Client: The target is the GXWXG protein from Opisthokonta.

Target sequence: MSSLEQKFEELTKKEGHVDEADIAAIFDQSKPVEPEYLIGQWEGGSFDTGHPTHELLKTHNWAGKNFHTVDDVEPIVLYDSAGARLRETKFRGVVSAAMIYDNFPIIDSFRYISHNVVIGGMNNKLIPKEAGTYYFYLRKIVG

Starting minibinder: SMTAFLSPEDRETYRRLKGHRKESLLGLMLEIADYLIRLGAAGSQKGRRIAERSLKQAKRKMQ

In silico complex, binder last:
Amino acid sequence: MSSLEQKFEELTKKEGHVDEADIAAIFDQSKPVEPEYLIGQWEGGSFDTGHPTHELLKTHNWAGKNFHTVDDVEPIVLYDSAGARLRETKFRGVVSAAMIYDNFPIIDSFRYISHNVVIGGMNNKLIPKEAGTYYFYLRKIVG
Amino acid sequence: SMTAFLSPEDRETYRRLKGHRKESLLGLMLEIADYLIRLGAAGSQKGRRIAERSLKQAKRKMQ
């Protein structure tokens, strides 16, 4: 297990508040992924940095995301049907896979942590910038 | 009350936003505002500032 992966796993197990800067440092050191890598079913988790999205996803029983194809993604739905697409975008200096919502001004940018584990950073224009970036992770459901 | 820390203008915006609860976009903005208002009512100064900015953003969106 790499040092970066160890730090990531420690933060996923931390109870209570997690400093956004610690997660951002892991995200920034993480390698890009191709959109095709995300195809499949993934269960998710997030970090309690004080961002409102963390609590909203708990209220809506967020369990993960389903990526059928790069043009047919089932993101977590907060309201009505929410579709998405996968493309490469530049975020925090690196071009990597991103999920772009069809009906909300939201882009989720992904990086590689380890086999079947990715970290995501959400940019949502409906949330004031002062809330920071919402970070989350996905673990691929195998079997 | 939970909205006591808000200005009268921001309370009115919150009241109007509830009228849009079933709309996709404005409904999401309401969920965000609800959480931030609860955080602000519990004493979070950061939560209060973010709630106020969220409501001003919602007001512009409803115009």
């Amino acid at each position: 297990m790499s040092s970066l992966e160890q730090k990531f796993e420690e933060l996923t197990k931390k109870e209570g508040h997690v400093d956004e800067a610690d997660i951002a440092a892991i995200f920034d050191q993480s390698k890009p992924v191709e959109p095709e890598y995300l195809i499949g079913q993934w269960e998710g988790g997030s970090f309690d940095t004080g961002h409102p999205t963390h609590e909203l996803l708990k209220t809506h029983n967020w369990a993960g995301k389903n990526f059928h194809t790069v043009d047919d993604v089932e993101p977590i739905v907060l309201y009505d049907s929410a579709g998405a697409r996968l493309r490469e975008t530049k975020f925090r200096g690196v071009v990597s896979a991103a999920m772009i919502y069809d009906n909300f001004p939201i882009i989720d940018s992904f990086r590689y942590i380890s086999h079947n584990v990715v970290i995501g950073g959400m940019n949502n224009k409906l949330i004031p910038k002062e809330a920071g970036t919402y970070y989350f992770y996905l673990r691929k459901i195998v079997g | 009350s939970m909205t006591a820390f808000l200005s009268p203008e921001d309370r009115e915006t919150y009241r109007r936003l509830k009228g849009h609860r079933k709309e996709s976009l404005l409904g999401l903005m309401l969920e965000i505002a609800d959480y931030l208002i609860r955080l602000g009512a519990a004493g979070s100064q950061k939560g209060r500032r973010i709630a106020e900015r969220s409501l001003k953003q919602a007001k512009r969106k409803m115009q």

Consultant: Every structure and binding effect we discuss is computed rather than measured.

Client: In the first trial, what's the binder's R21→F/I32→Y likely to do to binding?

Consultant: Likely diminish it. Aromatic rings replace a loop arginine and a helix 2 isoleucine. Neither this variant nor the starting binder is placed reliably on the target, so contacts can't explain the loss. The start remains the template, our best design so far.

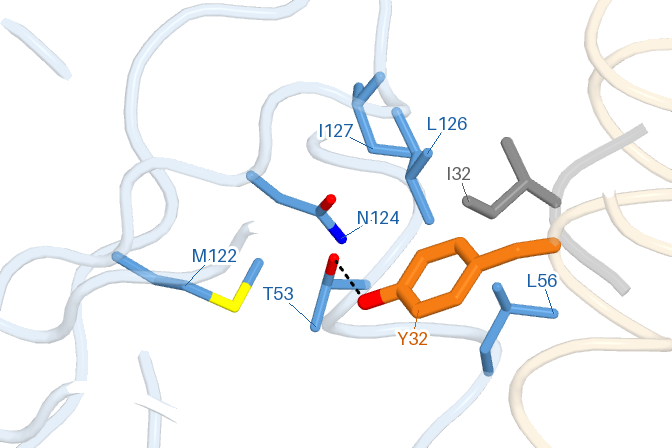
I32→Y, with the old side chain gray, the new one orange, and target residues including L56 and I127 blue. These views use one predicted model apiece and draw its polar contacts as dashes; the text counts only contacts that most of the models share.

Client: What's the likely effect of E31→A/I32→M?

Consultant: Likely a loss in binding. Helix 2 gives up a negative charge and trades a branched side chain for a flexible one, with the docking still uncertain.

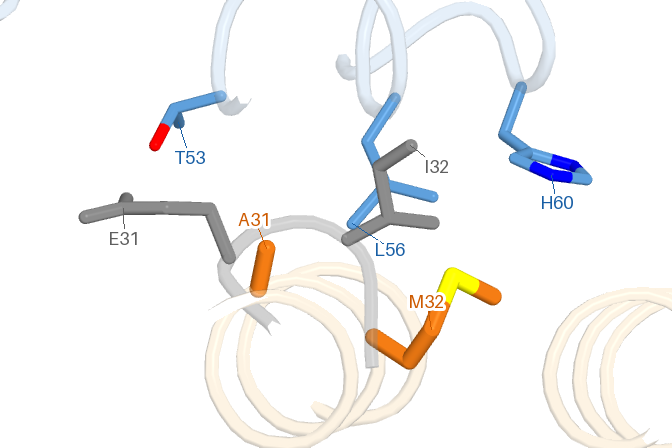
E31→A/I32→M with target T53, L56 and H60, the old binder overlaid on the new pose.

Client: Is binding enhanced by the G27→E/L28→F variant?

Consultant: No, it's predicted to diminish. Helix 2 gains an acid and a ring, but where they meet the target is unclear.

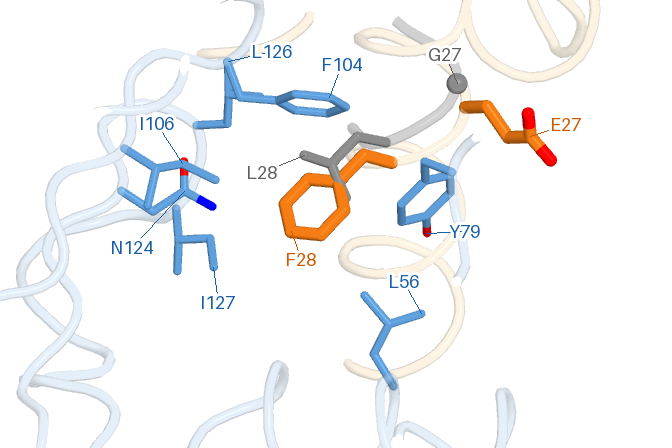
G27→E/L28→F with target residues including Y79, F104 and L126.

Client: Does binding survive A58→I intact?

Consultant: No, it's expected to weaken. The larger side chain may crowd its helix 3 site, though no dependable complex supports that guess.

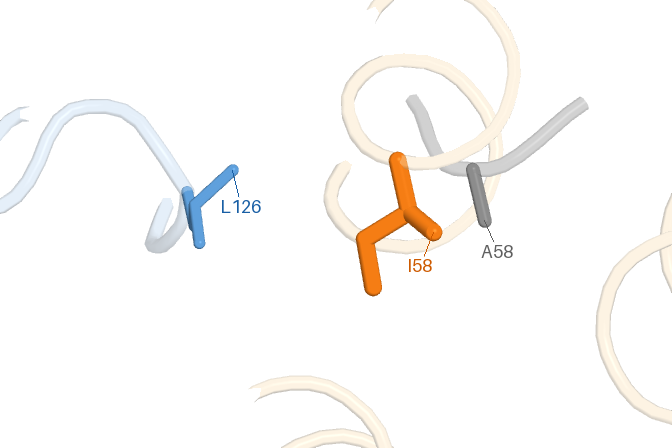
A58→I with target L126.

Client: Does L28→S strengthen or weaken the complex?

Consultant: Weakens it, by prediction. Small, polar serine removes hydrophobic surface from helix 2, but I can't identify a lost contact.

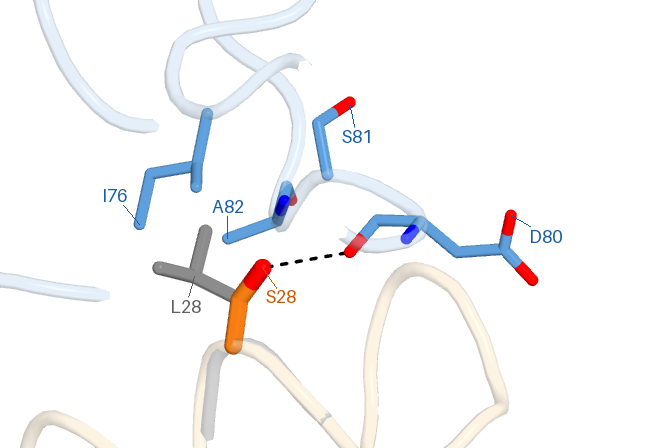
L28→S with target I76, D80, S81 and A82, the old binder overlaid on the new pose.

Client: What's R53→G likely to do to binding?

Consultant: Likely diminish it. Glycine tends to loosen helices and may do so in helix 3. The interface remains unresolved.

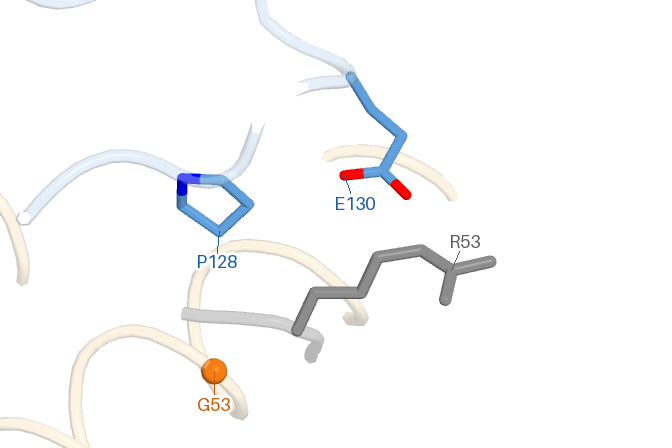
R53→G with target P128 and E130.

Client: What's the likely effect of M29→W/I50→E?

Consultant: Likely a loss in binding. Helix 2 gains a bulky ring and helix 3 swaps a hydrophobic residue for an acid. Either could be responsible.

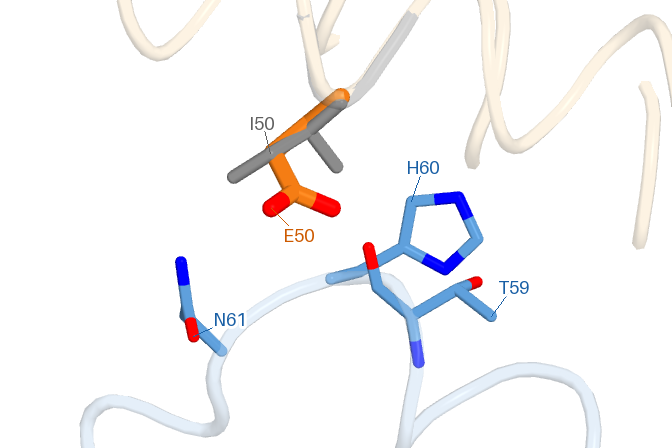
I50→E with target T59, H60 and N61, the old binder overlaid on the new pose.

Client: Is binding enhanced by L28→F/E31→Q?

Consultant: No, modelled binding is diminished. Helix 2 gains an aromatic and loses a charge, without trustworthy contacts to interpret.

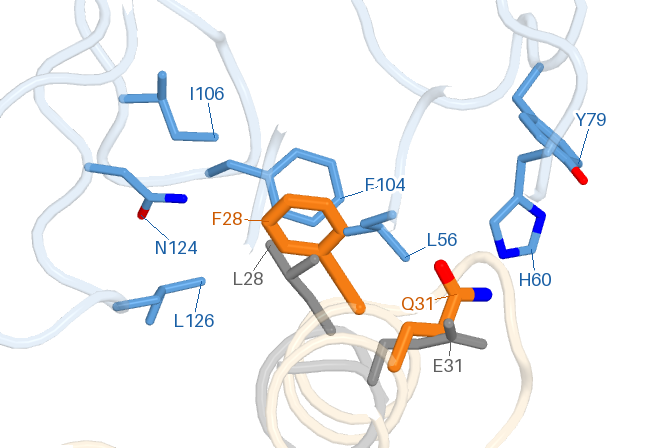
L28→F/E31→Q with target residues including L56, H60 and F104.

Client: Does binding survive E31→R/Y35→R intact?

Consultant: No, it's predicted to weaken. Arginines on neighbouring turns of helix 2 might repel each other, but their target partners are uncertain.

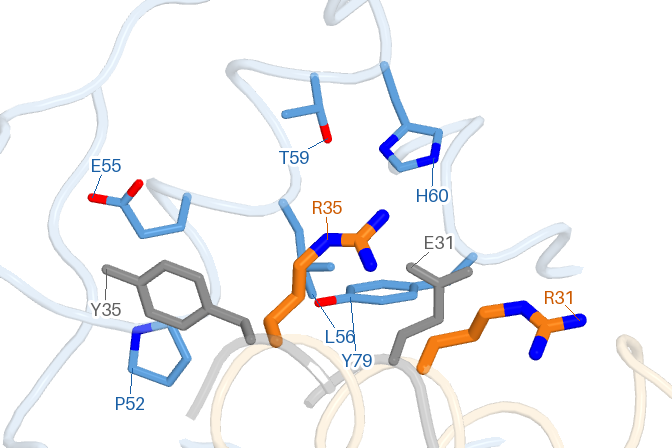
E31→R/Y35→R with target residues including P52, E55 and H60.

Client: Does L25→F/G27→R strengthen or weaken the complex?

Consultant: It's expected to weaken it. Both mutations add bulk early in helix 2, and the binder still has no settled placement.

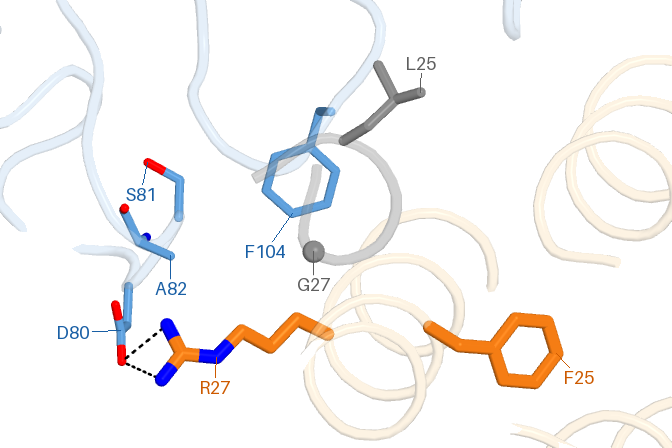
L25→F/G27→R with target residues including D80 and F104, the old binder overlaid on the new pose.

Client: What's I50→Q/Q57→I likely to do to binding?

Consultant: Likely diminish it. A hydrophobic side chain and an amide exchange places along helix 3. The docking is too doubtful to say which matters.

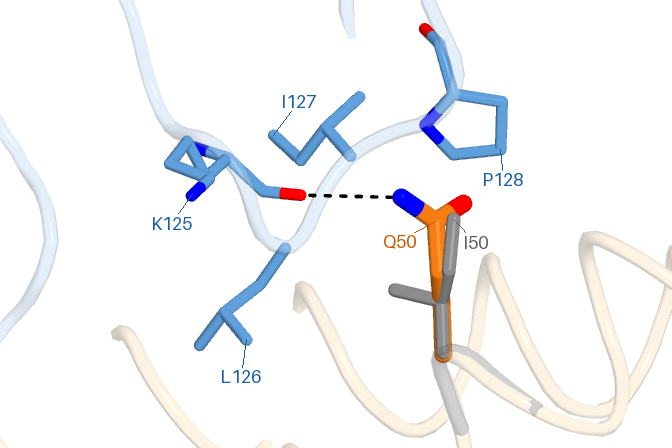
I50→Q with target K125 through P128, the old binder overlaid on the new pose.

Client: What's the likely effect of L25→Y/L28→F?

Consultant: Likely a loss in binding. Both helix 2 leucines become larger aromatics, with no reliable contacts to explain the result. The template is still the starting binder.

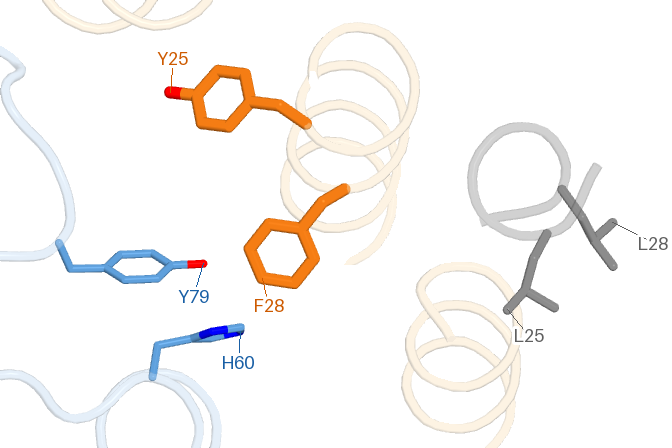
L25→Y/L28→F with target H60 and Y79, the old binder overlaid on the new pose.

Client: Is binding enhanced by L25→Q?

Consultant: Yes, predicted binding is greatly enhanced. With leucine the placement is uncertain, whereas with glutamine the binder has a defined site. From helix 2, Q25 hydrogen-bonds to the backbone of target N103 and rests against target F104, P105 and L126. Leucine's side chain can't make that bond, so the amide plausibly fixes the binder's position on this loop. This variant becomes the template.

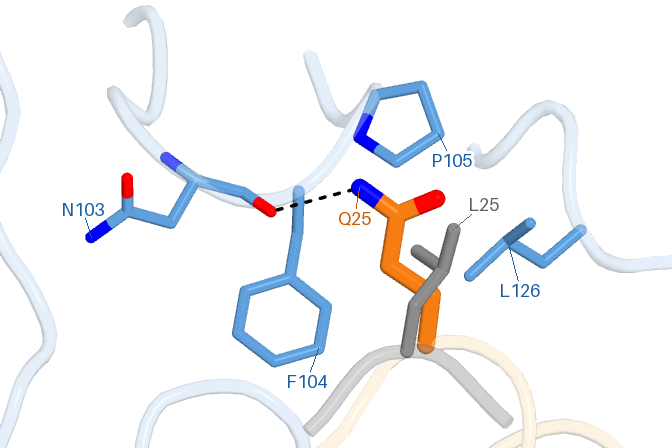
L25→Q with target N103, F104, P105 and L126.

Client: Does binding survive S24→P/L39→R intact?

Consultant: Yes, and it's predicted to improve. Binder S24 only grazes target F104, while P24 sits against it. Proline offers a nonpolar ring to that aromatic side chain and is often tolerated early in a helix. Farther along helix 2, neither L39 nor R39 holds a steady target contact.

Elsewhere, binder Q57 gains contact with target P128, while binder E23 and Q25 lose touch with target Y79 and P105, respectively. Proline offers the more visible explanation, but the trial doesn't isolate it. Both mutations join the template.

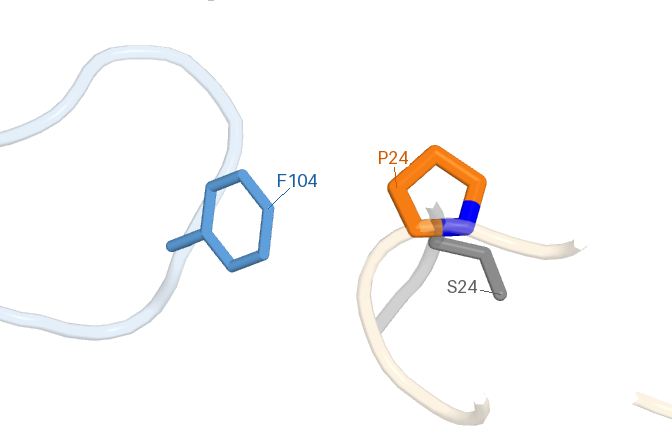
S24→P with target F104.

Client: Does L28→K/I32→L strengthen or weaken the complex?

Consultant: Weakens it severely, by prediction. In the template's helix 2, L28 lies against target F104, and I32 against target P52 and I127. The variant no longer docks convincingly. Burying lysine's charge on a hydrophobic patch is probably costly, and leucine's different branching may fit less well than isoleucine's. Neither mutation is kept.

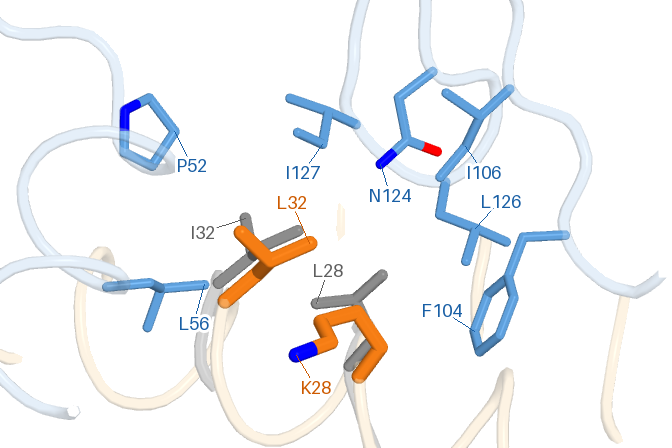
L28→K/I32→L with target residues including P52, F104 and I127.

Client: What's R53→D/Q57→Y likely to do to binding?

Consultant: Likely diminish it sharply. On helix 3, R53 touches target P128 and forms a salt bridge with target E130. D53 still reaches the proline but puts a negative charge beside the glutamate. Binder Q57 hydrogen-bonds to the backbone of target K125 and meets P128, whereas Y57 merely brushes target K125 and L126.

Binder K61 also loses target L126, and new hydrogen bonds from the backbone of binder G27 and L28 to target Y79 don't appear to compensate. Repulsion and the missing amide could both contribute. The template stays unchanged.

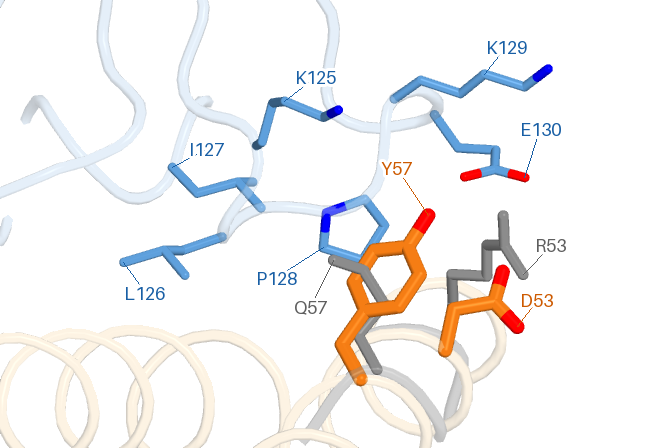
R53→D/Q57→Y with target K125 through E130.

Client: What's the likely effect of Y35→I/R53→L?

Consultant: Likely a gain in binding. On helix 2, I35 keeps tyrosine's contacts with target P52 and E55 and adds target L56. Binder R38 and R39 now form salt bridges with E55, perhaps because the smaller side chain leaves them room.

On helix 3, L53 still lies against target P128 and E130 but gives up the salt bridge. That bridge seems dispensable here, and leucine supplies helix-friendly bulk without aspartate's charge. The credit can't be divided, and both mutations enter the template.

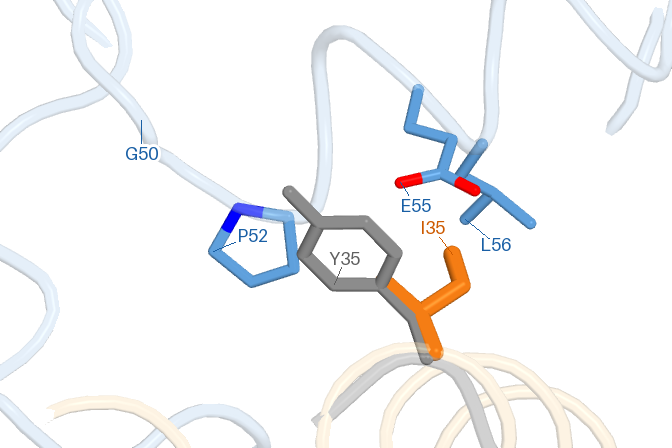
Y35→I with target G50, P52, E55 and L56.

Client: Is binding enhanced by L28→F/I35→Y?

Consultant: No, it's predicted to diminish. Binder L28 touches target Y79, F104 and L126, and F28 extends that to target L56, L78, N124 and I127. But restoring binder Y35 drops that position's contact with L56, and the salt bridges from binder R38 and R39 to target E55 disappear. This fits the idea that tyrosine obstructs the arginines, though phenylalanine may also crowd its site. Wider contact needn't mean a better fit, and neither mutation is kept.

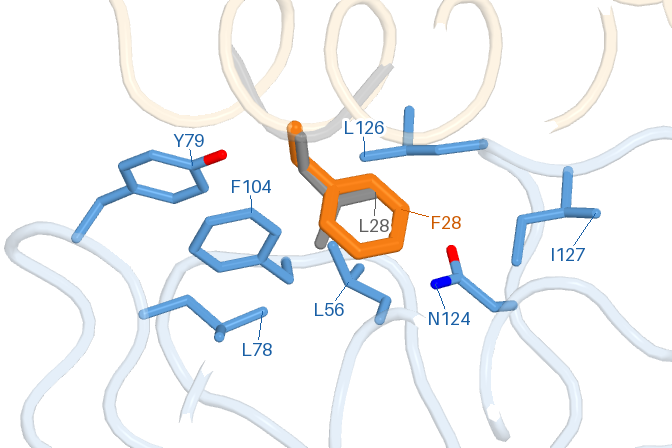
L28→F with target residues including L56, Y79, F104 and L126.

Client: Which design is best overall?

Consultant: The one carrying S24→P/L25→Q/Y35→I/L39→R/R53→L. It's predicted to bind far better than the start, with a confidently modelled interface.

Its sequence: SMTAFLSPEDRETYRRLKGHRKEPQLGLMLEIADILIRRGAAGSQKGRRIAELSLKQAKRKMQ

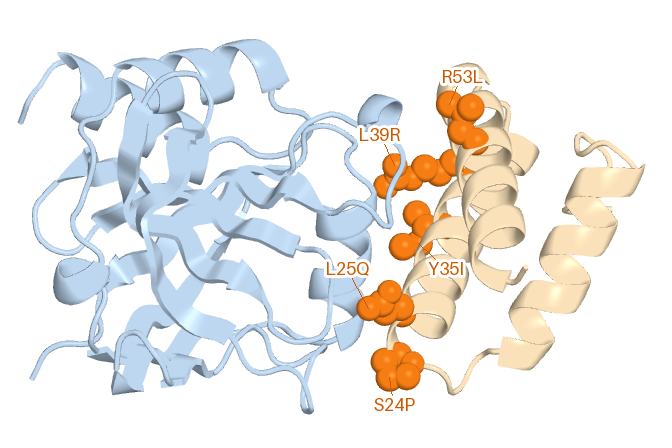
The whole final complex, with the target pale blue, the binder pale orange and side chains that differ from the start as orange spheres.

Client: What does this target want from a binder?

Consultant: The predictions favor a hydrophobic face bordered by polar anchors. The clearest case is glutamine at binder position 25, bonding to the backbone of target N103. Around it on helix 2, nonpolar P24, L28 and M29 cover the target's Y79, F104 and L126 patch, while aliphatic I32, I35 and L36 cover target P52, L56 and I127. Binder E31 hydrogen-bonds to target H60, and binder R38 and R39 pair with target E55, with R39 also bonding to the backbone of target G50.

On helix 3, the favored design sets I50, L53 and S54 against target P128 and K61 against target L126, and keeps the amide of Q57 for the backbone of target K125.

The predictions argue against lysine or phenylalanine at binder position 28, tyrosine at 35 or 57, and aspartate or glycine at 53. Most of those warnings come from paired mutations, so they're less certain than the preference for Q25.